# Reading a minibinder's interface with a bacterial phosphotransferase component

The target is a putative bacterial phosphotransferase enzyme IIB component: MFYFSSLGETMIQLLRVDHRLLHGQVAVSWVQGLHSDCVFCVGDKIANDPVWKTTLKLGKPAGCKLVIKDMAHAIEAINSGVTDKYRMLISVQTIAEAKQLVEGCPQIKSINLGNTKASPTTKEVARQVFLEPEEFDMLRELVDKGVEVEVRPLADDPKIDARTFL

The starting design is an 87-residue minibinder: NDDDEFADNDPLDIFVRRLHRENSPEAQRILSEVQQIQQGLEDIFDAGEARVAQLIAEGDYEAAEILKTSVHAAIARILESLKRAVA

Modelled complex:
Amino acid sequence: MFYFSSLGETMIQLLRVDHRLLHGQVAVSWVQGLHSDCVFCVGDKIANDPVWKTTLKLGKPAGCKLVIKDMAHAIEAINSGVTDKYRMLISVQTIAEAKQLVEGCPQIKSINLGNTKASPTTKEVARQVFLEPEEFDMLRELVDKGVEVEVRPLADDPKIDARTFL
Amino acid sequence: NDDDEFADNDPLDIFVRRLHRENSPEAQRILSEVQQIQQGLEDIFDAGEARVAQLIAEGDYEAAEILKTSVHAAIARILESLKRAVA
């Protein structure tokens, strides 16, 4: 069975893990390449930090709305259908947050690993993608449940299936 | 017309949206300056978080909290100056 994309003109276009959420020309390129009209930054930390929220809004891409919500409100918004009118790029800081969204939102079946933070305990698995040991476990669990996990630096790049390094 | 419960209407967001819509050479120059400020604030935030994590690892929880508060306060003052400038 396969689906035609004729119904996907207003939908979640990407769930991206990026530790800076909405950073630089890469985020702008994704919005432009996907023709997004909404960037949805999700996280309990960012949602409860008015200073950080305002800082992110200064970097908003042209031609789209920027919305910031905590995890519970984001899951509720997606599942209620209030977001269905948008061509949405969802950004989270961490793999754990992406996992929460996938588990709470049945329509999300794919995670893009974009830009994660290196530390002394991470391993680099792709350019700018560094994973802690527990993050390998999280991604393996998601893949075992049928969730796509992929790496693409830019929208036009071919997908790299995370199974190659999990 | 687009004021649904999902979207925010923060004054700085409105200002940035207006500049994007105007798209004049002056608006582009101001956007470039705003983007440089945003990048600088993110860099300060990242450096502060790294130092806080180091202090926590060293067991100096009081210094970590003071630094976190000081970094947020410094960023907040810059943001308030921007809000006043666009009001």

The site centres on a target helix running from Val51 to Gly59, which presents Val51, Trp52, Thr55 and Leu58. Around it lie positively charged target residues, including Arg20, Lys45 and Lys117, and a strand from Lys65 to Lys69. The binder meets this surface with three helices and an acidic N-terminal loop.

Every structure and every effect on binding described here is computed rather than measured. Each trial makes one mutation in the baseline, the best design so far.

## 1. Glutamate 49 to aspartate

Problem: What happens when we change glutamate 49 to aspartate in the binder's second helix?

Solution: Predicted binding is stronger, and Asp49 joins the baseline. Both acids form a salt bridge with target Lys45, so the contacts alone do not explain the gain. Perhaps the shorter side chain gives up less freedom when it pairs.

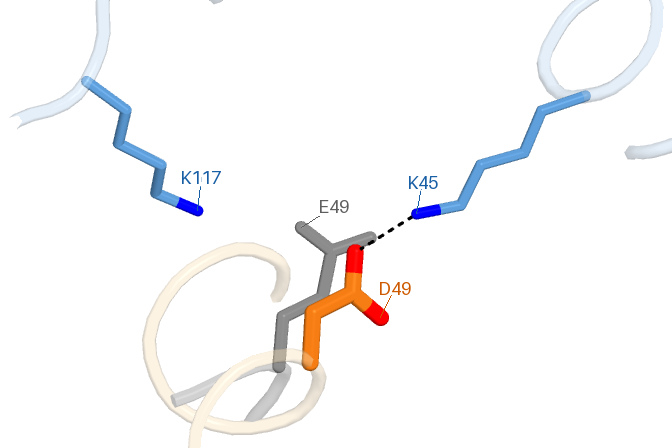
Glutamate 49 to aspartate, with the old side chain in gray, the new one in orange and target Lys45 and Lys117 in blue. Each close-up shows one of several predicted models, with close polar atoms joined by dashes; a bond that most other predictions lack is treated as absent in the text.

## 2. Aspartate 43 to glutamate

Problem: On the same helix, what does the opposite exchange, aspartate 43 to glutamate, do?

Solution: Predicted binding is essentially unchanged, so Asp43 stays. Aspartate forms a salt bridge with target Arg20, whereas glutamate finds no lasting partner. This particular bridge seems to contribute little.

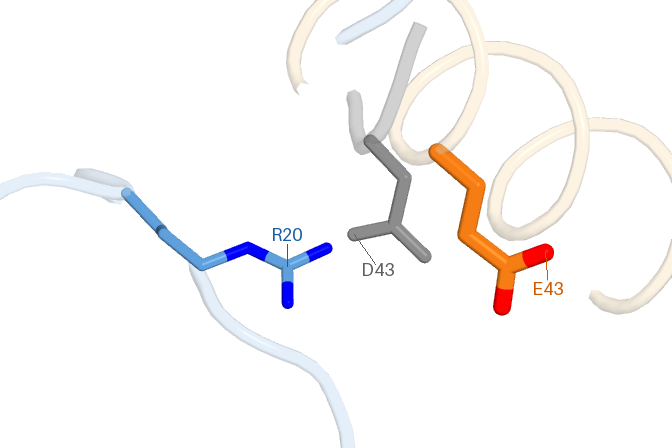
Aspartate 43 to glutamate, shown with target Arg20.

## 3. Isoleucine 75 to tyrosine

Problem: How does the design respond to changing isoleucine 75 to tyrosine in the third helix?

Solution: The mutation is predicted to impair binding severely, and Ile75 remains. Isoleucine rests against target Val51, while the tyrosine variant cannot be placed reliably on the target. A long ring with a polar tip may not fit where a compact hydrocarbon does.

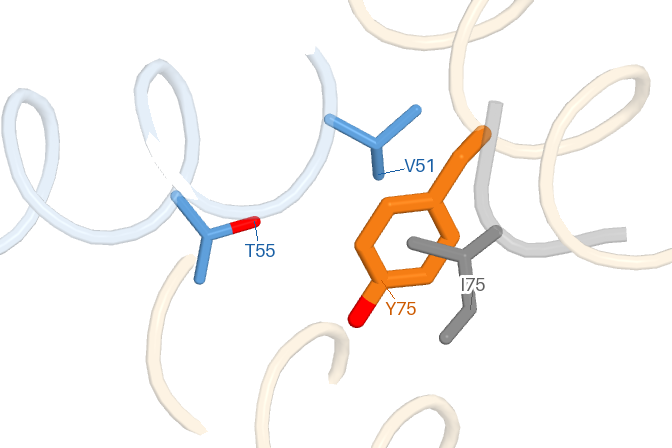
Isoleucine 75 to tyrosine, with target Val51 and Thr55.

## 4. Phenylalanine 6 to isoleucine

Problem: In the binder's N-terminal loop, what follows from changing phenylalanine 6 to isoleucine?

Solution: Predicted binding holds about level, and the baseline keeps Phe6. Its ring touches target Phe40, Val67, Thr83 and Tyr86, of which isoleucine retains only Val67. The ring's wider reach apparently adds little, possibly because a loop can rearrange.

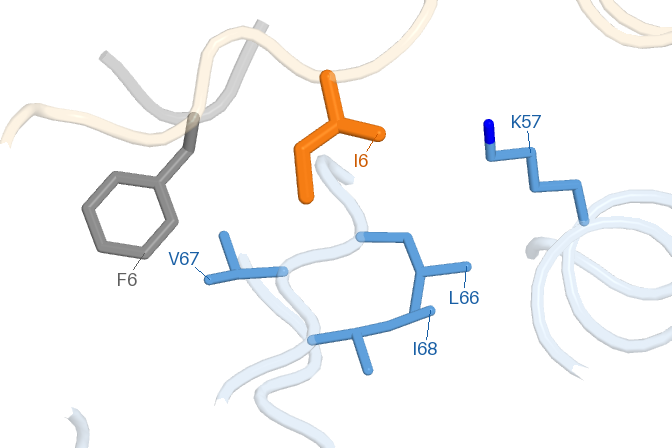
Phenylalanine 6 to isoleucine, with the old binder overlaid on the new pose beside target Lys57, Leu66, Val67 and Ile68.

## 5. Aspartate 46 to glutamine

Problem: What is the effect of changing aspartate 46 to glutamine in the second helix?

Solution: Predicted binding is weaker, so Asp46 is retained. Aspartate forms salt bridges with both Arg20 and Lys117 of the target, whereas neutral glutamine merely lies against Arg20. The negative charge probably matters between these two positive groups.

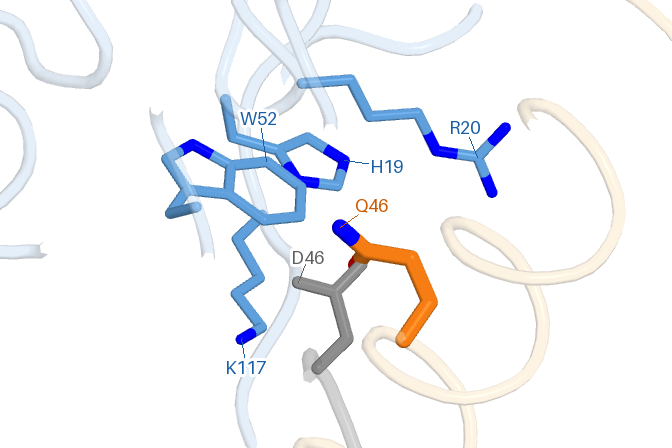
Aspartate 46 to glutamine, with target His19, Arg20, Trp52 and Lys117.

## 6. Glutamine 38 to phenylalanine

Problem: Suppose we change glutamine 38 to phenylalanine, earlier in that helix. What do you expect?

Solution: This is predicted to diminish binding greatly, and Gln38 stays. Glutamine sits against target Thr55, Leu58 and Gly59. Phenylalanine keeps those neighbours and adds Leu22 and Leu56, so touching more residues need not mean fitting better. The rigid ring may crowd the site or cover backbone groups that need a polar partner.

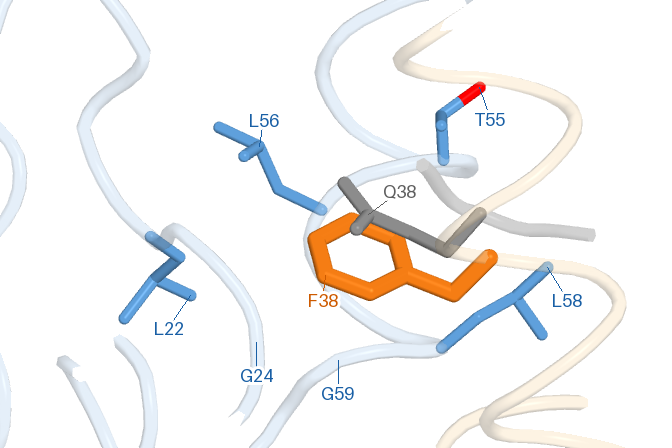
Glutamine 38 to phenylalanine, among target Leu22, Thr55, Leu56, Leu58 and Gly59.

## 7. Phenylalanine 6 to leucine

Problem: Back in the loop, how does phenylalanine 6 to leucine fare?

Solution: There is no appreciable change in predicted binding, and Phe6 remains. Leucine keeps target Val67 but exchanges Phe40, Thr83 and Tyr86 for Lys65, while binder Asp10 gains a hydrogen bond to target Thr54. Position 6 appears to accept several hydrophobic shapes.

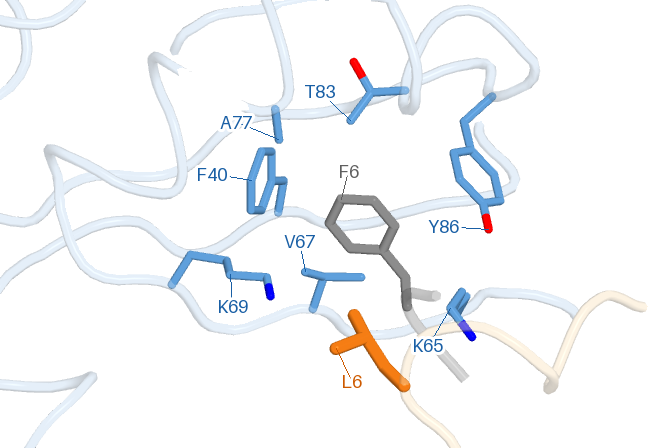
Phenylalanine 6 to leucine, with target residues including Phe40, Lys65, Val67 and Tyr86.

## 8. Leucine 82 to tryptophan

Problem: Near the end of the third helix, what comes of changing leucine 82 to tryptophan?

Solution: The mutation is predicted to impair binding, so Leu82 stays. Leucine only grazes target Leu58, and tryptophan makes fuller contact with it. Binder Phe6 also gains target Lys69 and Ala77, and binder Asp10 meets target Lys57. These additions do not explain the loss, though accommodating the bulky ring may carry a cost.

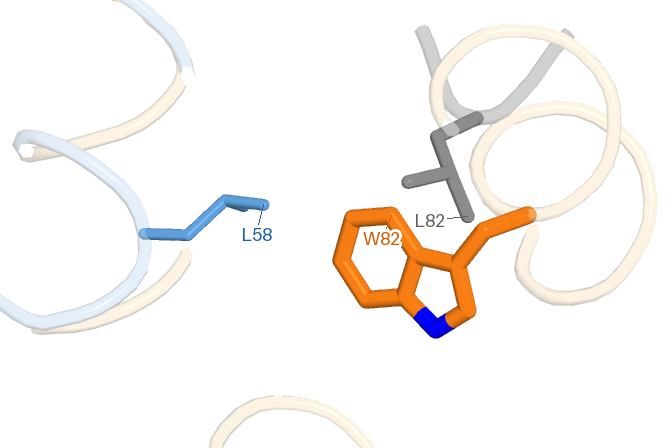
Leucine 82 to tryptophan, beside target Leu58.

## 9. Alanine 76 to phenylalanine

Problem: What about alanine 76 to phenylalanine, also in the third helix?

Solution: Predicted binding is much the same, and Ala76 is kept. Alanine scarcely reaches target Val51, while phenylalanine lies against it. There seems to be room for a ring but little to gain, perhaps because binder His72, Ile75 and Leu79 already surround that valine.

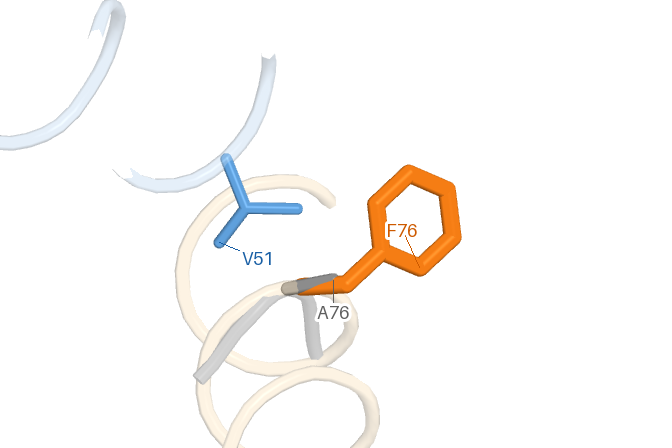
Alanine 76 to phenylalanine, beside target Val51.

## 10. Aspartate 49 to alanine

Problem: What happens if we change aspartate 49 to alanine in the binder's second helix?

Solution: Predicted binding is weaker, and the baseline keeps Asp49. The salt bridge to target Lys45 disappears, and alanine only brushes target Lys117. New contacts from binder Phe6 to target Ala77 and binder Asp8 to target Lys53 do not make up the difference. Together with trial 1, this suggests that a short acid suits the position.

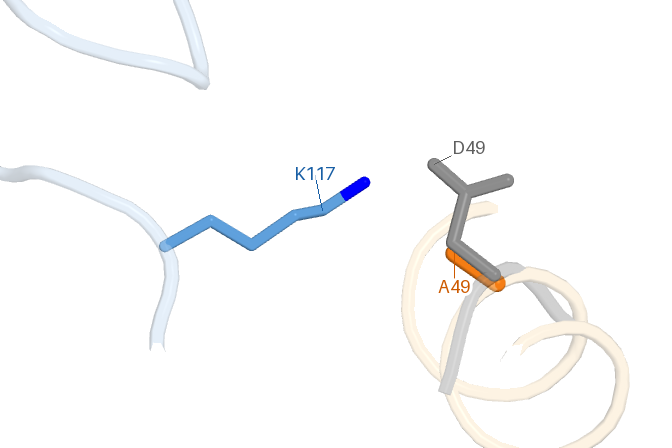
Aspartate 49 to alanine, with the old binder overlaid on the new pose near target Lys117.

## 11. Glutamine 38 to lysine

Problem: How does the second helix take a change of glutamine 38 to lysine?

Solution: Lysine is predicted to diminish binding, so Gln38 remains. On the target, lysine keeps Leu58 and Gly59, trades Thr55 for Leu56 and hydrogen-bonds to the Leu22 backbone. Binder Asp13 also gains a salt bridge to target Lys60, and binder Gln35 a hydrogen bond to the backbone of target Leu58. The cost of partly burying a positive charge may outweigh these gains.

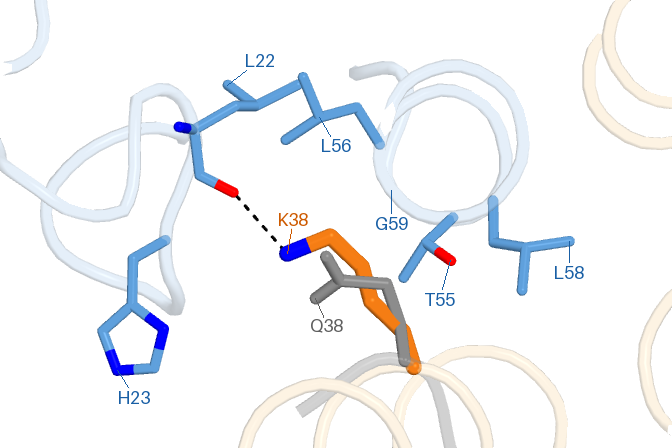
Glutamine 38 to lysine, among target Leu22, His23, Thr55, Leu56, Leu58 and Gly59.

## 12. Valine 34 to serine

Problem: One helical turn earlier, what does valine 34 to serine do?

Solution: Predicted binding hardly moves, and Val34 stays. Valine makes nonpolar contact with target Leu58, while the serine hydrogen-bonds to that residue's backbone. One interaction may substitute for the other, or neither may count for much.

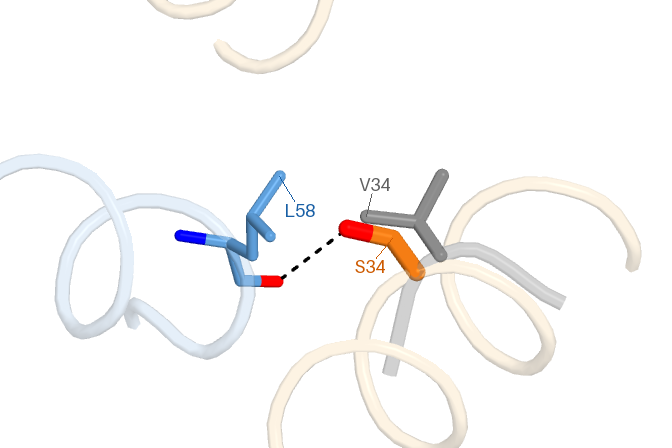
Valine 34 to serine, beside target Leu58.

## 13. Leucine 79 to histidine

Problem: What do you expect from leucine 79 to histidine in the third helix?

Solution: Predicted binding is far weaker, so Leu79 is retained. Leucine nestles against target Val51 and Thr54. With histidine, no trustworthy arrangement of the complex emerges, so we can only infer that a polar ring suits this patch poorly.

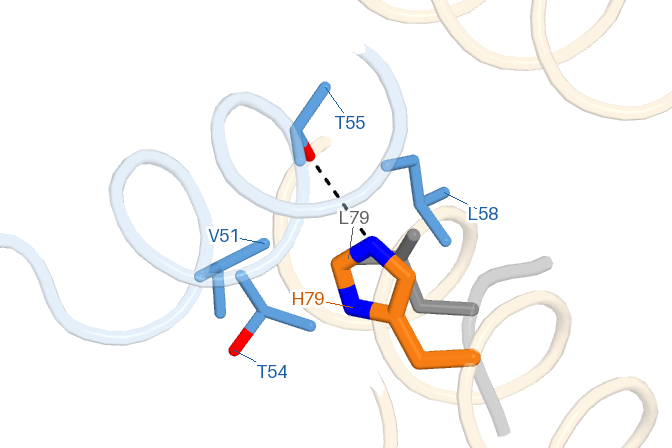
Leucine 79 to histidine, with target Val51, Thr54, Thr55 and Leu58.

## 14. Leucine 41 to lysine

Problem: In the second helix, how does leucine 41 to lysine turn out?

Solution: It is predicted to impair binding sharply, and Leu41 stays. Leucine contacts target Thr55, whereas the lysine variant's position on the target is uncertain. A charge here could disturb either the interface or the packing of the binder's own helices.

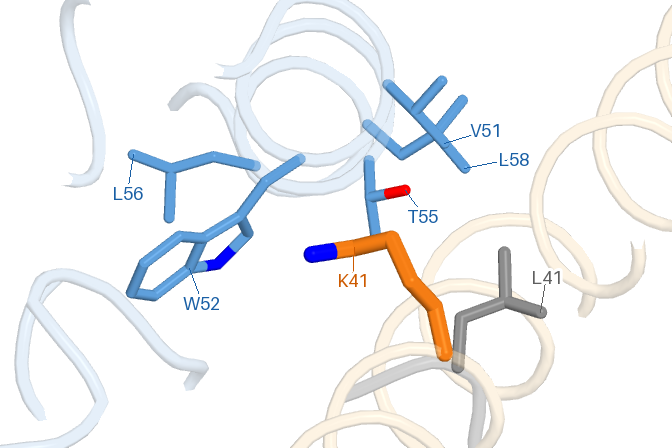
Leucine 41 to lysine, with the variant overlaid on the earlier design's pose beside target Val51, Trp52, Thr55, Leu56 and Leu58.

## 15. Glutamate 42 to phenylalanine

Problem: At the neighbouring position, what follows from glutamate 42 to phenylalanine?

Solution: The mutation is predicted to boost binding greatly, and Phe42 enters the baseline. Glutamate hydrogen-bonds to target Trp52, while phenylalanine settles against Arg20, His23, Trp52 and Thr55. The flat groups of arginine, histidine and tryptophan make good partners for an aromatic ring, which plausibly explains the gain.

The loop's contacts change too. Binder Asp3 gains a salt bridge to target Lys85 and a hydrogen bond to target Tyr86, and binder Phe6 reaches target Leu66.

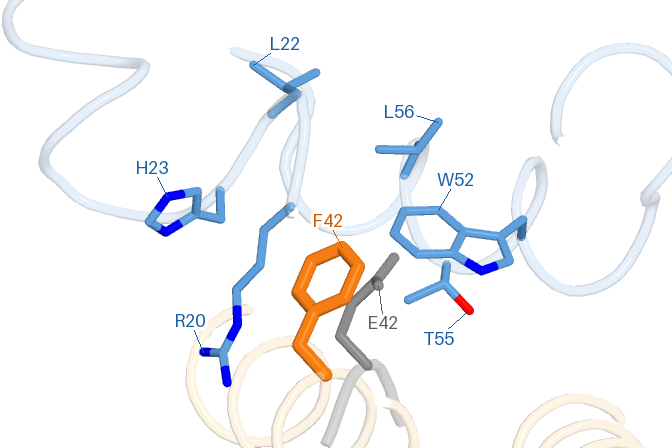
Glutamate 42 to phenylalanine, with target residues including Arg20, His23, Trp52 and Thr55.

## 16. Valine 34 to leucine

Problem: What is the effect of valine 34 to leucine in the second helix?

Solution: Predicted binding is about the same, so Val34 remains. Although larger than valine, leucine touches target Leu58 only lightly. Elsewhere, binder Lys68 approaches target Lys45 as binder Arg17 leaves target Lys60, exchanging one like-charge pairing for another. As with serine, position 34 looks tolerant.

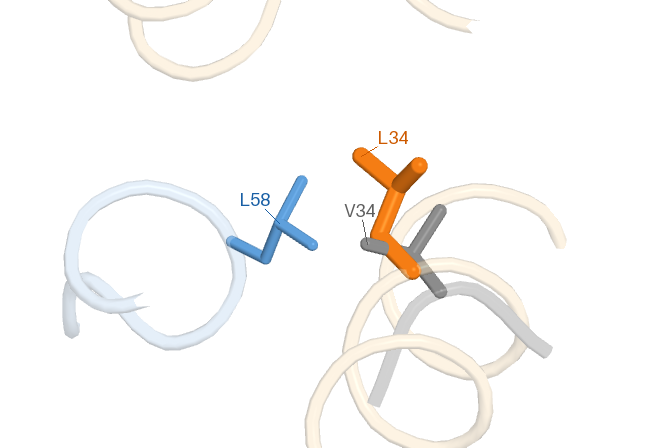
Valine 34 to leucine, beside target Leu58.

## 17. Valine 16 to isoleucine

Problem: In the first helix, what happens on changing valine 16 to isoleucine?

Solution: This is predicted to improve binding, and Ile16 is carried forward. Valine only skims target Lys57, Leu58 and Lys60, whereas isoleucine, one carbon larger, packs against Leu58 and probably fills a small gap.

Rearrangement of the loop may also contribute. Binder Asp2 pairs with target Lys65, and binder Asp3 leaves target Lys85 and Tyr86 for a salt bridge with Lys69. The backbone of binder Glu5 hydrogen-bonds to target Lys57, while binder Phe6 loses target Ile68.

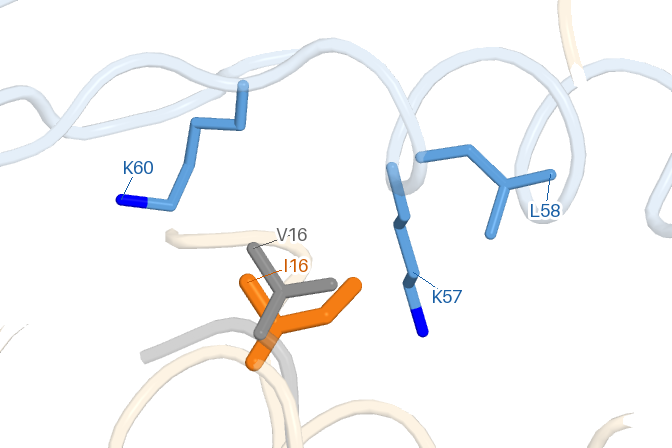
Valine 16 to isoleucine, with target Lys57, Leu58 and Lys60.

## 18. Aspartate 2 to tyrosine

Problem: Near the start of the loop, how does aspartate 2 to tyrosine fare?

Solution: Predicted binding is effectively unaltered, and Asp2 stays. Its salt bridge with target Lys65 gives way to a backbone hydrogen bond with the same residue, suggesting that the charge is dispensable here.

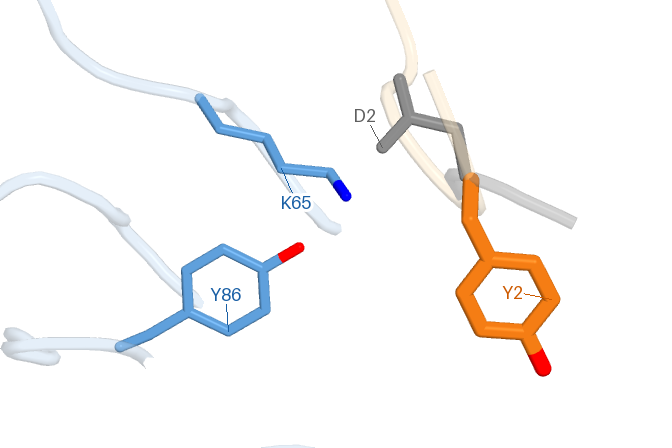
Aspartate 2 to tyrosine, with target Lys65 and Tyr86.

## What this target wants from a binder

The best design combines glutamate 49 to aspartate, glutamate 42 to phenylalanine and valine 16 to isoleucine. Its predicted binding is far stronger than the starting design's, and its interface is modelled with confidence.

Its sequence is: NDDDEFADNDPLDIFIRRLHRENSPEAQRILSEVQQIQQGLFDIFDAGDARVAQLIAEGDYEAAEILKTSVHAAIARILESLKRAVA

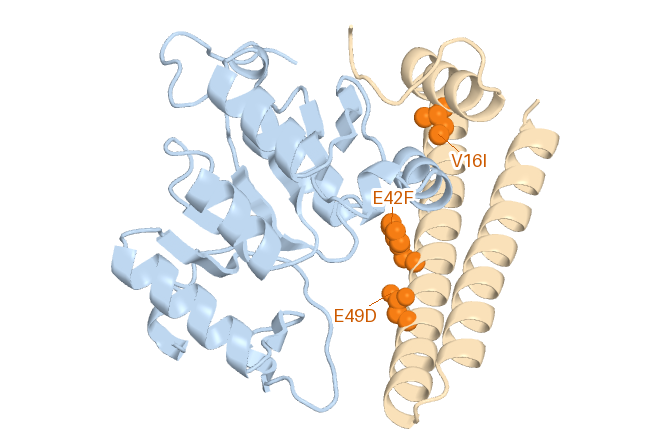
The whole final complex, with the target in pale blue, the binder in pale orange and side chains that differ from the start as orange spheres.

Along the target helix, the predictions favor medium-sized aliphatic side chains: binder Leu41 against target Thr55, Ile75 and Leu79 against target Val51, and Ile16 against target Leu58. At binder position 42 they favor an aromatic ring among target Arg20, His23 and Trp52. At position 38 they prefer neutral, polar glutamine, which in the final model hydrogen-bonds to the backbones of target Leu22 and Thr55.

Beside this core, they favor short acids at binder positions 46 and 49. In the final model both pair with target Lys117, and Asp46 also pairs with target Arg20. Binder positions 2, 6, 34, 43 and 76 tolerate the substitutions tried.

The predictions argue against removing the charge at 46 or 49, placing charged side chains or polar rings at 41, 75 or 79, and using phenylalanine or lysine at 38 or tryptophan at 82. They favor added contact only where the side chain's shape and chemistry appear to match the target surface.